The surface that the binder covered on 50S ribosomal protein L17 from Termititenax was a helical face, the strands beside it and an arginine-bearing loop. The binder was a minibinder of 65 residues. Every structure and every effect on binding described here came from computation, with nothing measured.

Target sequence: MRHKYGYNKLHKPTDQRIAMLKSLAVAVFRHNRVETTEARAKELRKMVDGIITLVKKGDLSSRRRVISLLLGDKDLVKQLYAGKERFGKRSSGYSRLIQAGQRRGDAAKMVLFELVDAAA

Starting binder: GEKPVISKEQLFAFLVQFRYLKKKNPGKSDEEIIYVVYENFKDLFGGYFADEEVLRELYEEVKKQ

Computed backbone of the complex, before any changes:
Amino acid sequence: MRHKYGYNKLHKPTDQRIAMLKSLAVAVFRHNRVETTEARAKELRKMVDGIITLVKKGDLSSRRRVISLLLGDKDLVKQLYAGKERFGKRSSGYSRLIQAGQRRGDAAKMVLFELVDAAA
Amino acid sequence: GEKPVISKEQLFAFLVQFRYLKKKNPGKSDEEIIYVVYENFKDLFGGYFADEEVLRELYEEVKKQ
């Protein structure tokens, strides 16, 4: 079966948004935080929560999915699995959004998206 | 204090996507890939600075790779 129609384009608009969110997720997991717009932070939270849920599930199919979501960054995925205890047993609440003011040019609300560890 | 044009973490996310798209599109120039990734990120960048200033900084950072 050939998939040439979908793969001859550089990117579809939806694929570009998803790729941008995946790259932000990589940045969050590697640097613990990223500044972004409030709108993008809400989307990012859903993706980050999903990735953490898959890491905690721990099976091979989940790990393959995490690798895909983190754009093939196998070293980062290895680090996430080695440190998965930081996320505890909770099912959500792995991030916080800290108000970072409004962007001057278009007044977009900016937030600092930051990972939080599970409570001790 | 005055914010930089692009934060360290935002630049990192940009470079992650740049490297990903470059790998998927080996026949495209760095400039072509930079414009595509910038388009994906412009709602994070454009309100701070003029597009030319942002693109110049991004181009210089890609050259360091």

At the start, the binder's first helix lay along the target from A19 to E35, while its second helix reached target Q16, M20, T36, R40 and R103. Each candidate was made from the working design, the best so far, and compared with it.

The first candidate changed F to E at position 12, in the first helix, where the ring had rested against target V26, A27, R30 and H31. It ranked lower, and no reliable bound arrangement emerged. A charged carboxylate was probably a poor substitute for a ring covering nonpolar surface, even with an arginine nearby.

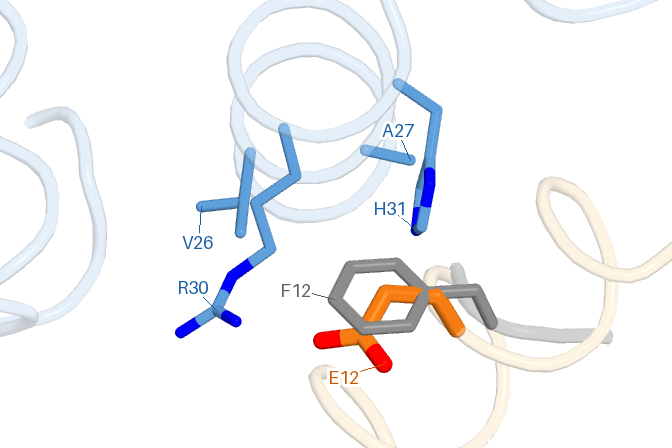
F to E at position 12 beside target V26, A27, R30 and H31, with the old side chain gray, the new one orange and target residues blue. The close-ups each come from a single predicted structure, whose polar contacts are dashed; the text counts only contacts that most of the models share.

Two replacements came together next: Q to F at position 17, in the first helix, and Y to K at position 59, in the third. Binder Q17 had touched target A19, while Y59 had no lasting contact. The candidate ranked higher and became the working design. Binder F17 spread over target Q16, A19 and M20, N40 gained a hydrogen bond to target Q16, and K59 stayed clear. Broader nonpolar coverage plausibly helped, though neither replacement was tested alone.

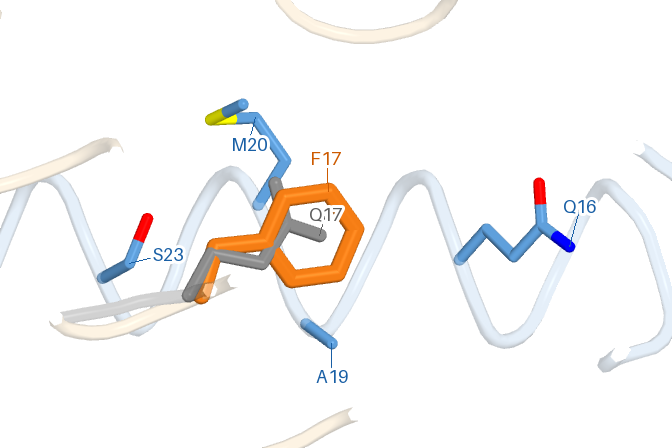
Q to F at position 17, with target Q16, A19, M20 and S23.

F to M at position 49 altered a loop residue with no regular hold on the target. The ranking stayed about level, and the replacement was left behind. Methionine made no lasting contact either, so the interface probably had little to gain or lose.

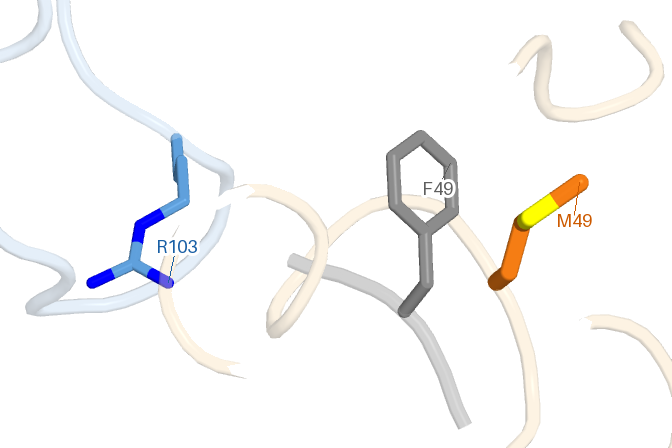
F to M at position 49, near target R103.

In the second helix, L to I at position 44 replaced a side chain that leaned on target T36. This candidate ranked higher and was carried forward. Isoleucine reached target M20, L24 and R40 as well as T36. The two residues are isomers, so branching closer to the backbone presumably gave a better fit to this largely nonpolar patch.

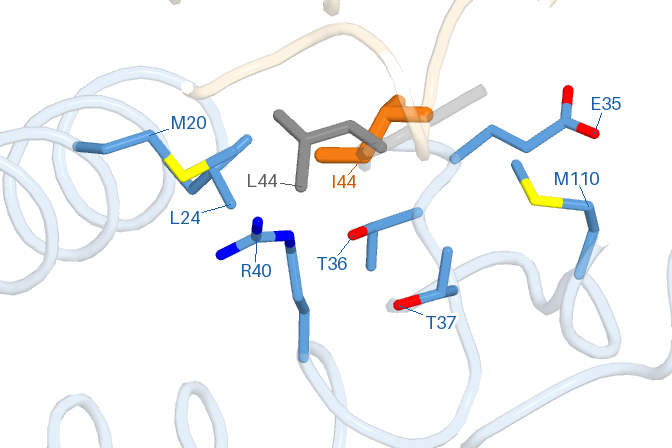
L to I at position 44, among target M20, L24, T36 and R40.

G to A at position 46 was paired with G to A at position 47. Both loop glycines had grazed target R104, and the first also R103. With the ranking essentially unchanged, the glycines stayed. Binder A46 brushed target R103, and A47 settled against target R103 and M110, but I44 lost target M20. Gain and loss may have cancelled.

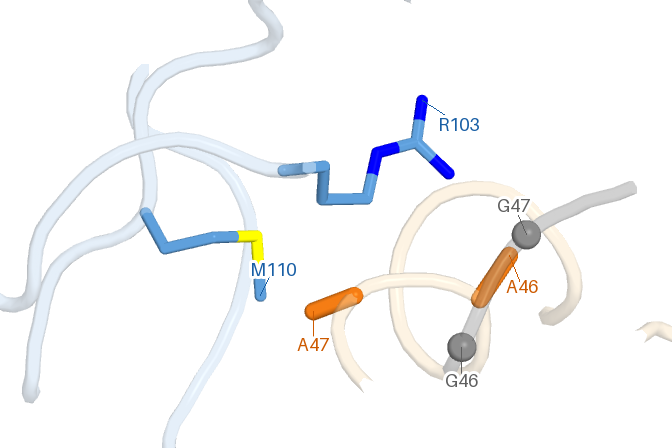
G to A at positions 46 and 47 near target R103 and M110, with the old binder laid onto the new pose.

V to A at position 37 shortened a second-helix residue that made no consistent target contact. The candidate ranked higher and took over as the working design. Alanine also stayed off the target; elsewhere, binder E32 met target Y7 and D43 lost target T37. These contacts did not explain the gain, though alanine's preference for helices might have contributed.

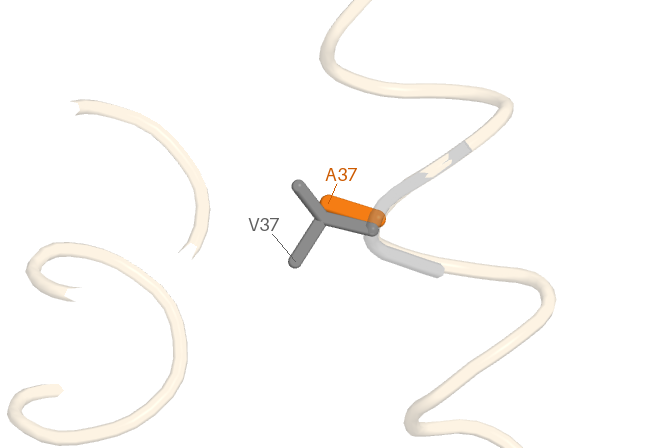
V to A at position 37, with no target residue close enough to draw.

The next candidate combined F to L at position 12 with A to L at position 13. Binder F12 had covered target V26, A27, R30 and H31, while A13 touched target L24 and hydrogen-bonded through its backbone to target S23. It ranked far lower. Binder L12 kept only target H31, and L13 met target S23, L24, A27 and V34 without the hydrogen bond. Binder E9 and Q10 also lost their holds on target H31, V34 and E35. Losing the ring, crowding a snug site, or both could have displaced the helix.

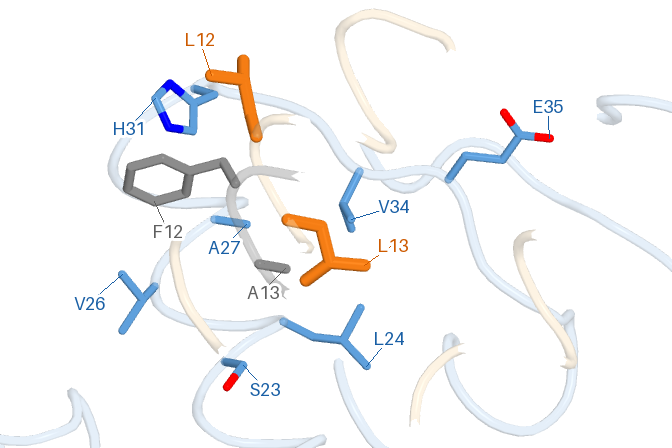
F to L at position 12 and A to L at position 13, with target S23, L24, V26, A27, H31 and V34.

E to K at position 32 reversed the charge of a second-helix residue lying against target Y7. The candidate ranked about the same and was not kept. Lysine had no steady partner, suggesting that the tyrosine contact was worth little.

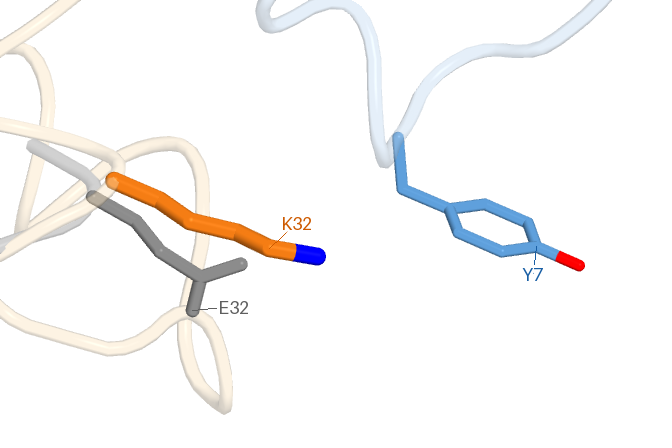
E to K at position 32, near target Y7.

G to A at position 47 was then tried alone, where glycine had skimmed target R104. The ranking hardly moved, and glycine remained. Alanine made no lasting contact, although the backbones of binder D43 and I44 gained hydrogen bonds to target R103. A methyl group here seemed tolerable but unrewarded.

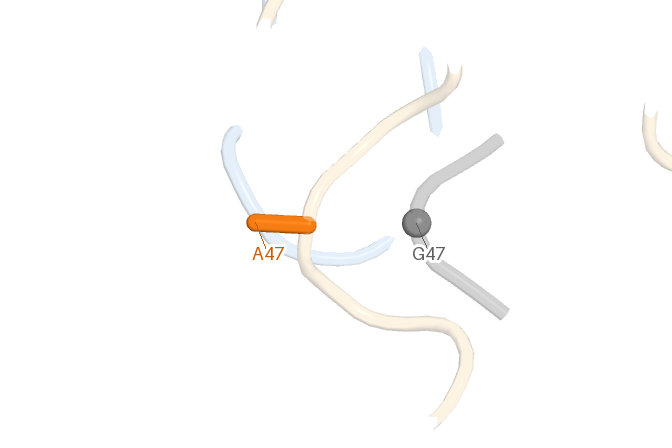
G to A at position 47, with the old binder laid onto the new pose and no target residue close enough to draw.

E to W at position 9, in the first helix, came with E to L at position 32. The former glutamate had lain against target H31, R33 and V34, the latter against target Y7. Together they ranked far lower. Binder W9 kept target H31 and V34 but lost R33, L32 touched target L10, and binder Q10 lost its hydrogen bond to the target E35 backbone. Since position 32 had tolerated lysine, the bulky, uncharged tryptophan beside basic residues was the likelier cause, though this was not isolated.

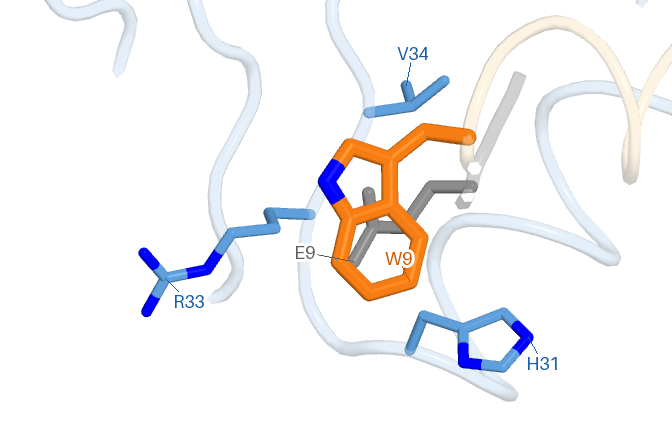
E to W at position 9, with target H31, R33 and V34.

K to R at position 42 preserved the charge of a second-helix residue with no regular target partner. This ranked level with the working design, which stood. Arginine came near the like charge of target K4, perhaps offsetting new contacts from binder D43 to target T37 and R103 and from I44 to target L24.

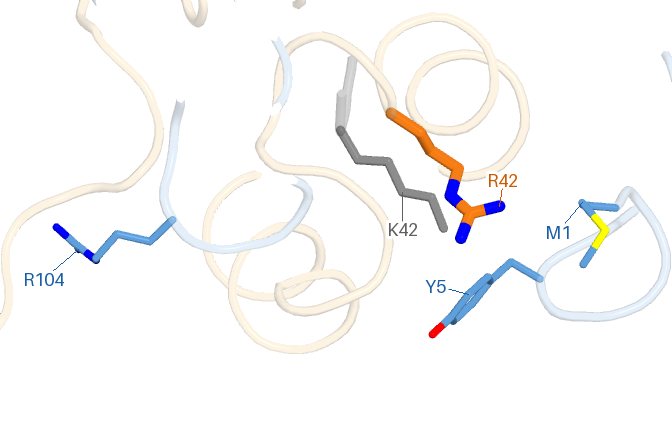
K to R at position 42, with target M1, Y5 and R104.

L to E at position 21, in the first helix, accompanied K to H at position 42. Neither original residue had held the target steadily. The pair ranked lower. Binder E21 only grazed target A19, and H42 target R103, while binder E2 gained a salt bridge to target R104. The contacts offered no clear reason for the decline.

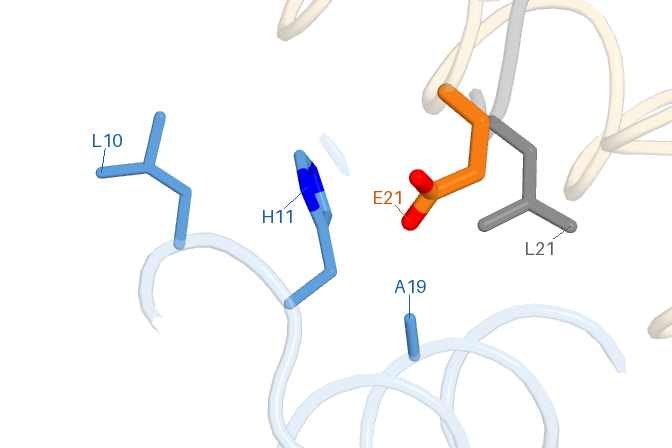
L to E at position 21, with target L10, H11 and A19.

Another candidate made two first-helix replacements, Q to H at position 10 and Y to W at position 20. Binder Q10 had touched target E35 and hydrogen-bonded to its backbone, and Y20 had rested on target A19 and L71. There was no real change in rank, so neither was adopted. Histidine preserved the glutamine's interactions, and tryptophan added target H11, D15 and Q16. Binder E9, however, lost target R33 and V34, which may have offset the wider coverage.

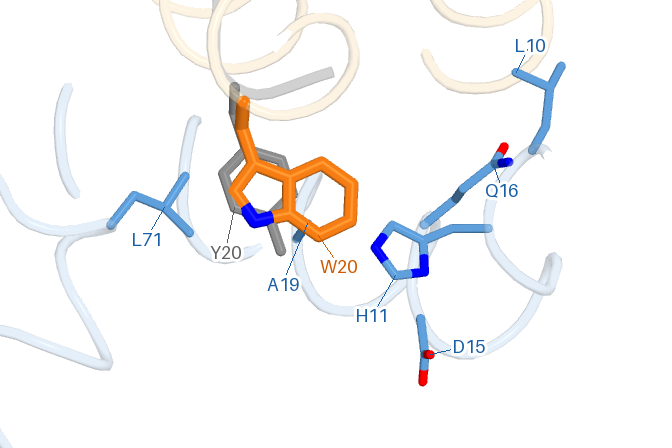
Y to W at position 20, with target H11, D15, Q16, A19 and L71.

Three replacements were then combined: Q to L at position 10, K to R at position 28 and Y to R at position 35. Binder Q10 had held target E35; K28, in a loop, had touched target Y7 and hydrogen-bonded to the target G6 backbone; Y35, in the second helix, had no steady contact. The candidate ranked higher, and all three entered the working design. Binder L10 lay against target V34, while neither arginine found a lasting partner. Binder E2 formed a salt bridge with target R104, and the D43 and I44 backbones bonded to target R103. The nonpolar pairing and firmer grip on the loop may both have helped, but no single replacement could be credited.

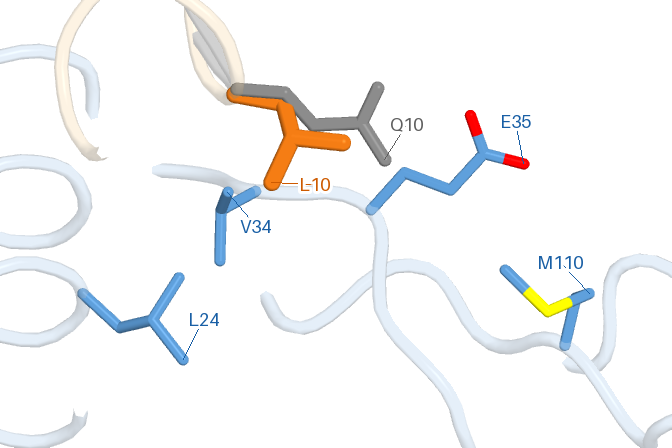
Q to L at position 10, with target L24, V34, E35 and M110.

F to L at position 49 removed a ring that now lightly touched target R104. It ranked lower. Leucine had no steady contact, binder E2 and Y48 both lost target R104, and binder L10 lost target V34. Methionine had been tolerated in an earlier background, so leucine's shape, or the newer arrangement around R104, may have mattered more than aromaticity.

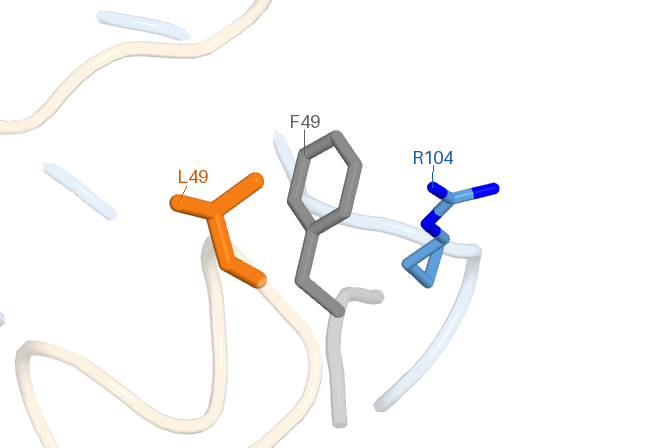
F to L at position 49, beside target R104.

G to A at position 46 and G to A at position 47 returned in this new setting. Binder G46 now made a backbone hydrogen bond to target R103, and G47 skimmed target R103 through D106. This time the pair ranked lower. Binder A46 merely brushed target R104 and A47 met target M110, while the G46 and D43 bonds to target R103 and the E2 salt bridge disappeared. Glycine's flexibility probably counted for more once the loop was closely engaged.

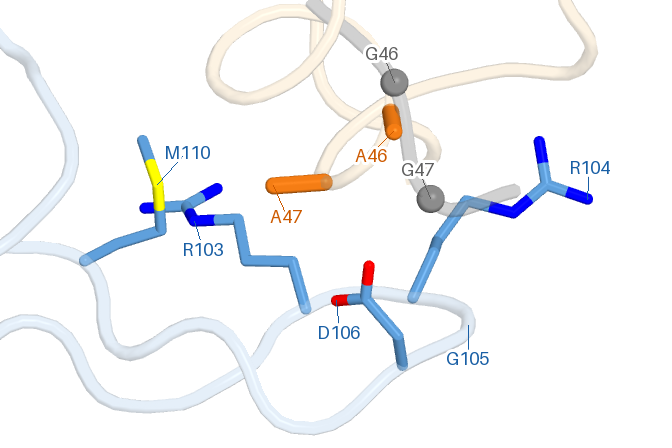
G to A at positions 46 and 47, with target R103, R104, G105, D106 and M110.

L to F at position 10 enlarged the side chain resting on target V34. The candidate ranked far lower. Phenylalanine touched target V34 and E35, but binder E9 lost target R33. A site that had accepted glutamine, histidine and leucine may have been too tight for the larger ring, though the contacts hardly accounted for so large a drop.

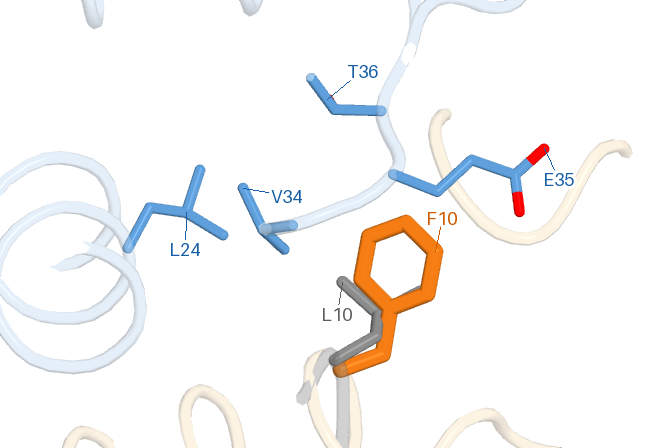
L to F at position 10, with target L24, V34, E35 and T36.

Y to M at position 20 was joined by Y to F at position 48. The first tyrosine had lain on target A19 and L71, the second, in a loop, on target R104. This combination ranked lower. Binder M20 only grazed its predecessor's partners, F48 touched target R104 and G105, and the E2 salt bridge was lost. Either the missing ring or the missing hydroxyl could have been responsible.

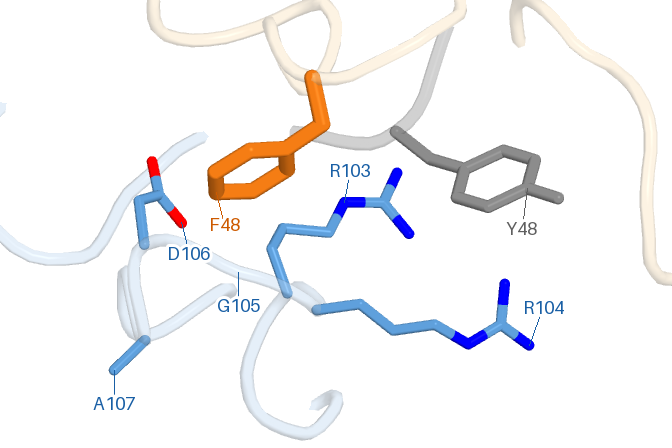
Y to F at position 48 near target R103, R104 and G105, with the old binder laid onto the new pose.

The best design overall carried L10, F17, R28, R35, A37, I44 and K59. It ranked far higher than the starting binder, with a confidently predicted interface.

Final binder: GEKPVISKELLFAFLVFFRYLKKKNPGRSDEEIIRVAYENFKDIFGGYFADEEVLRELKEEVKKQ

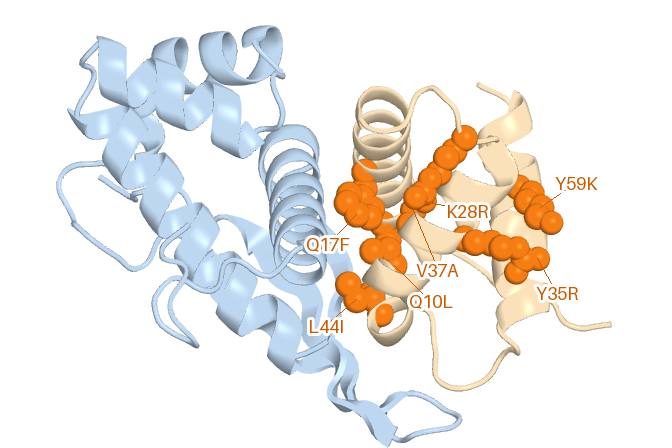
The whole final complex, with the target pale blue, the binder pale orange and side chains differing from the start as orange spheres.

The predictions favored nonpolar side chains of the right shape along the target's helical face. The best-supported choices were binder F12 over target V26, A27, R30 and H31, and binder I44 against target L24, T36 and R40. Evidence from combined replacements also favored a small residue at binder position 13, aromatic rings at 17 and 20 near target A19, glutamate at 9 beside target R33, and leucine at 10 against target V34.

Around the target's arginines, the favored design used acidic side chains and backbone hydrogen bonds: binder D43 paired with target R40, binder E2 with target R104, and the backbone at 43, 44 and 46 with target R103. Binder Y48 and F49 were best left in place, and alanine was preferred to valine at 37. The predictions argued against a negative charge at 12, phenylalanine at 10, added bulk at 9 or 13 in the combinations tried, and replacing both loop glycines once they lay close against the target.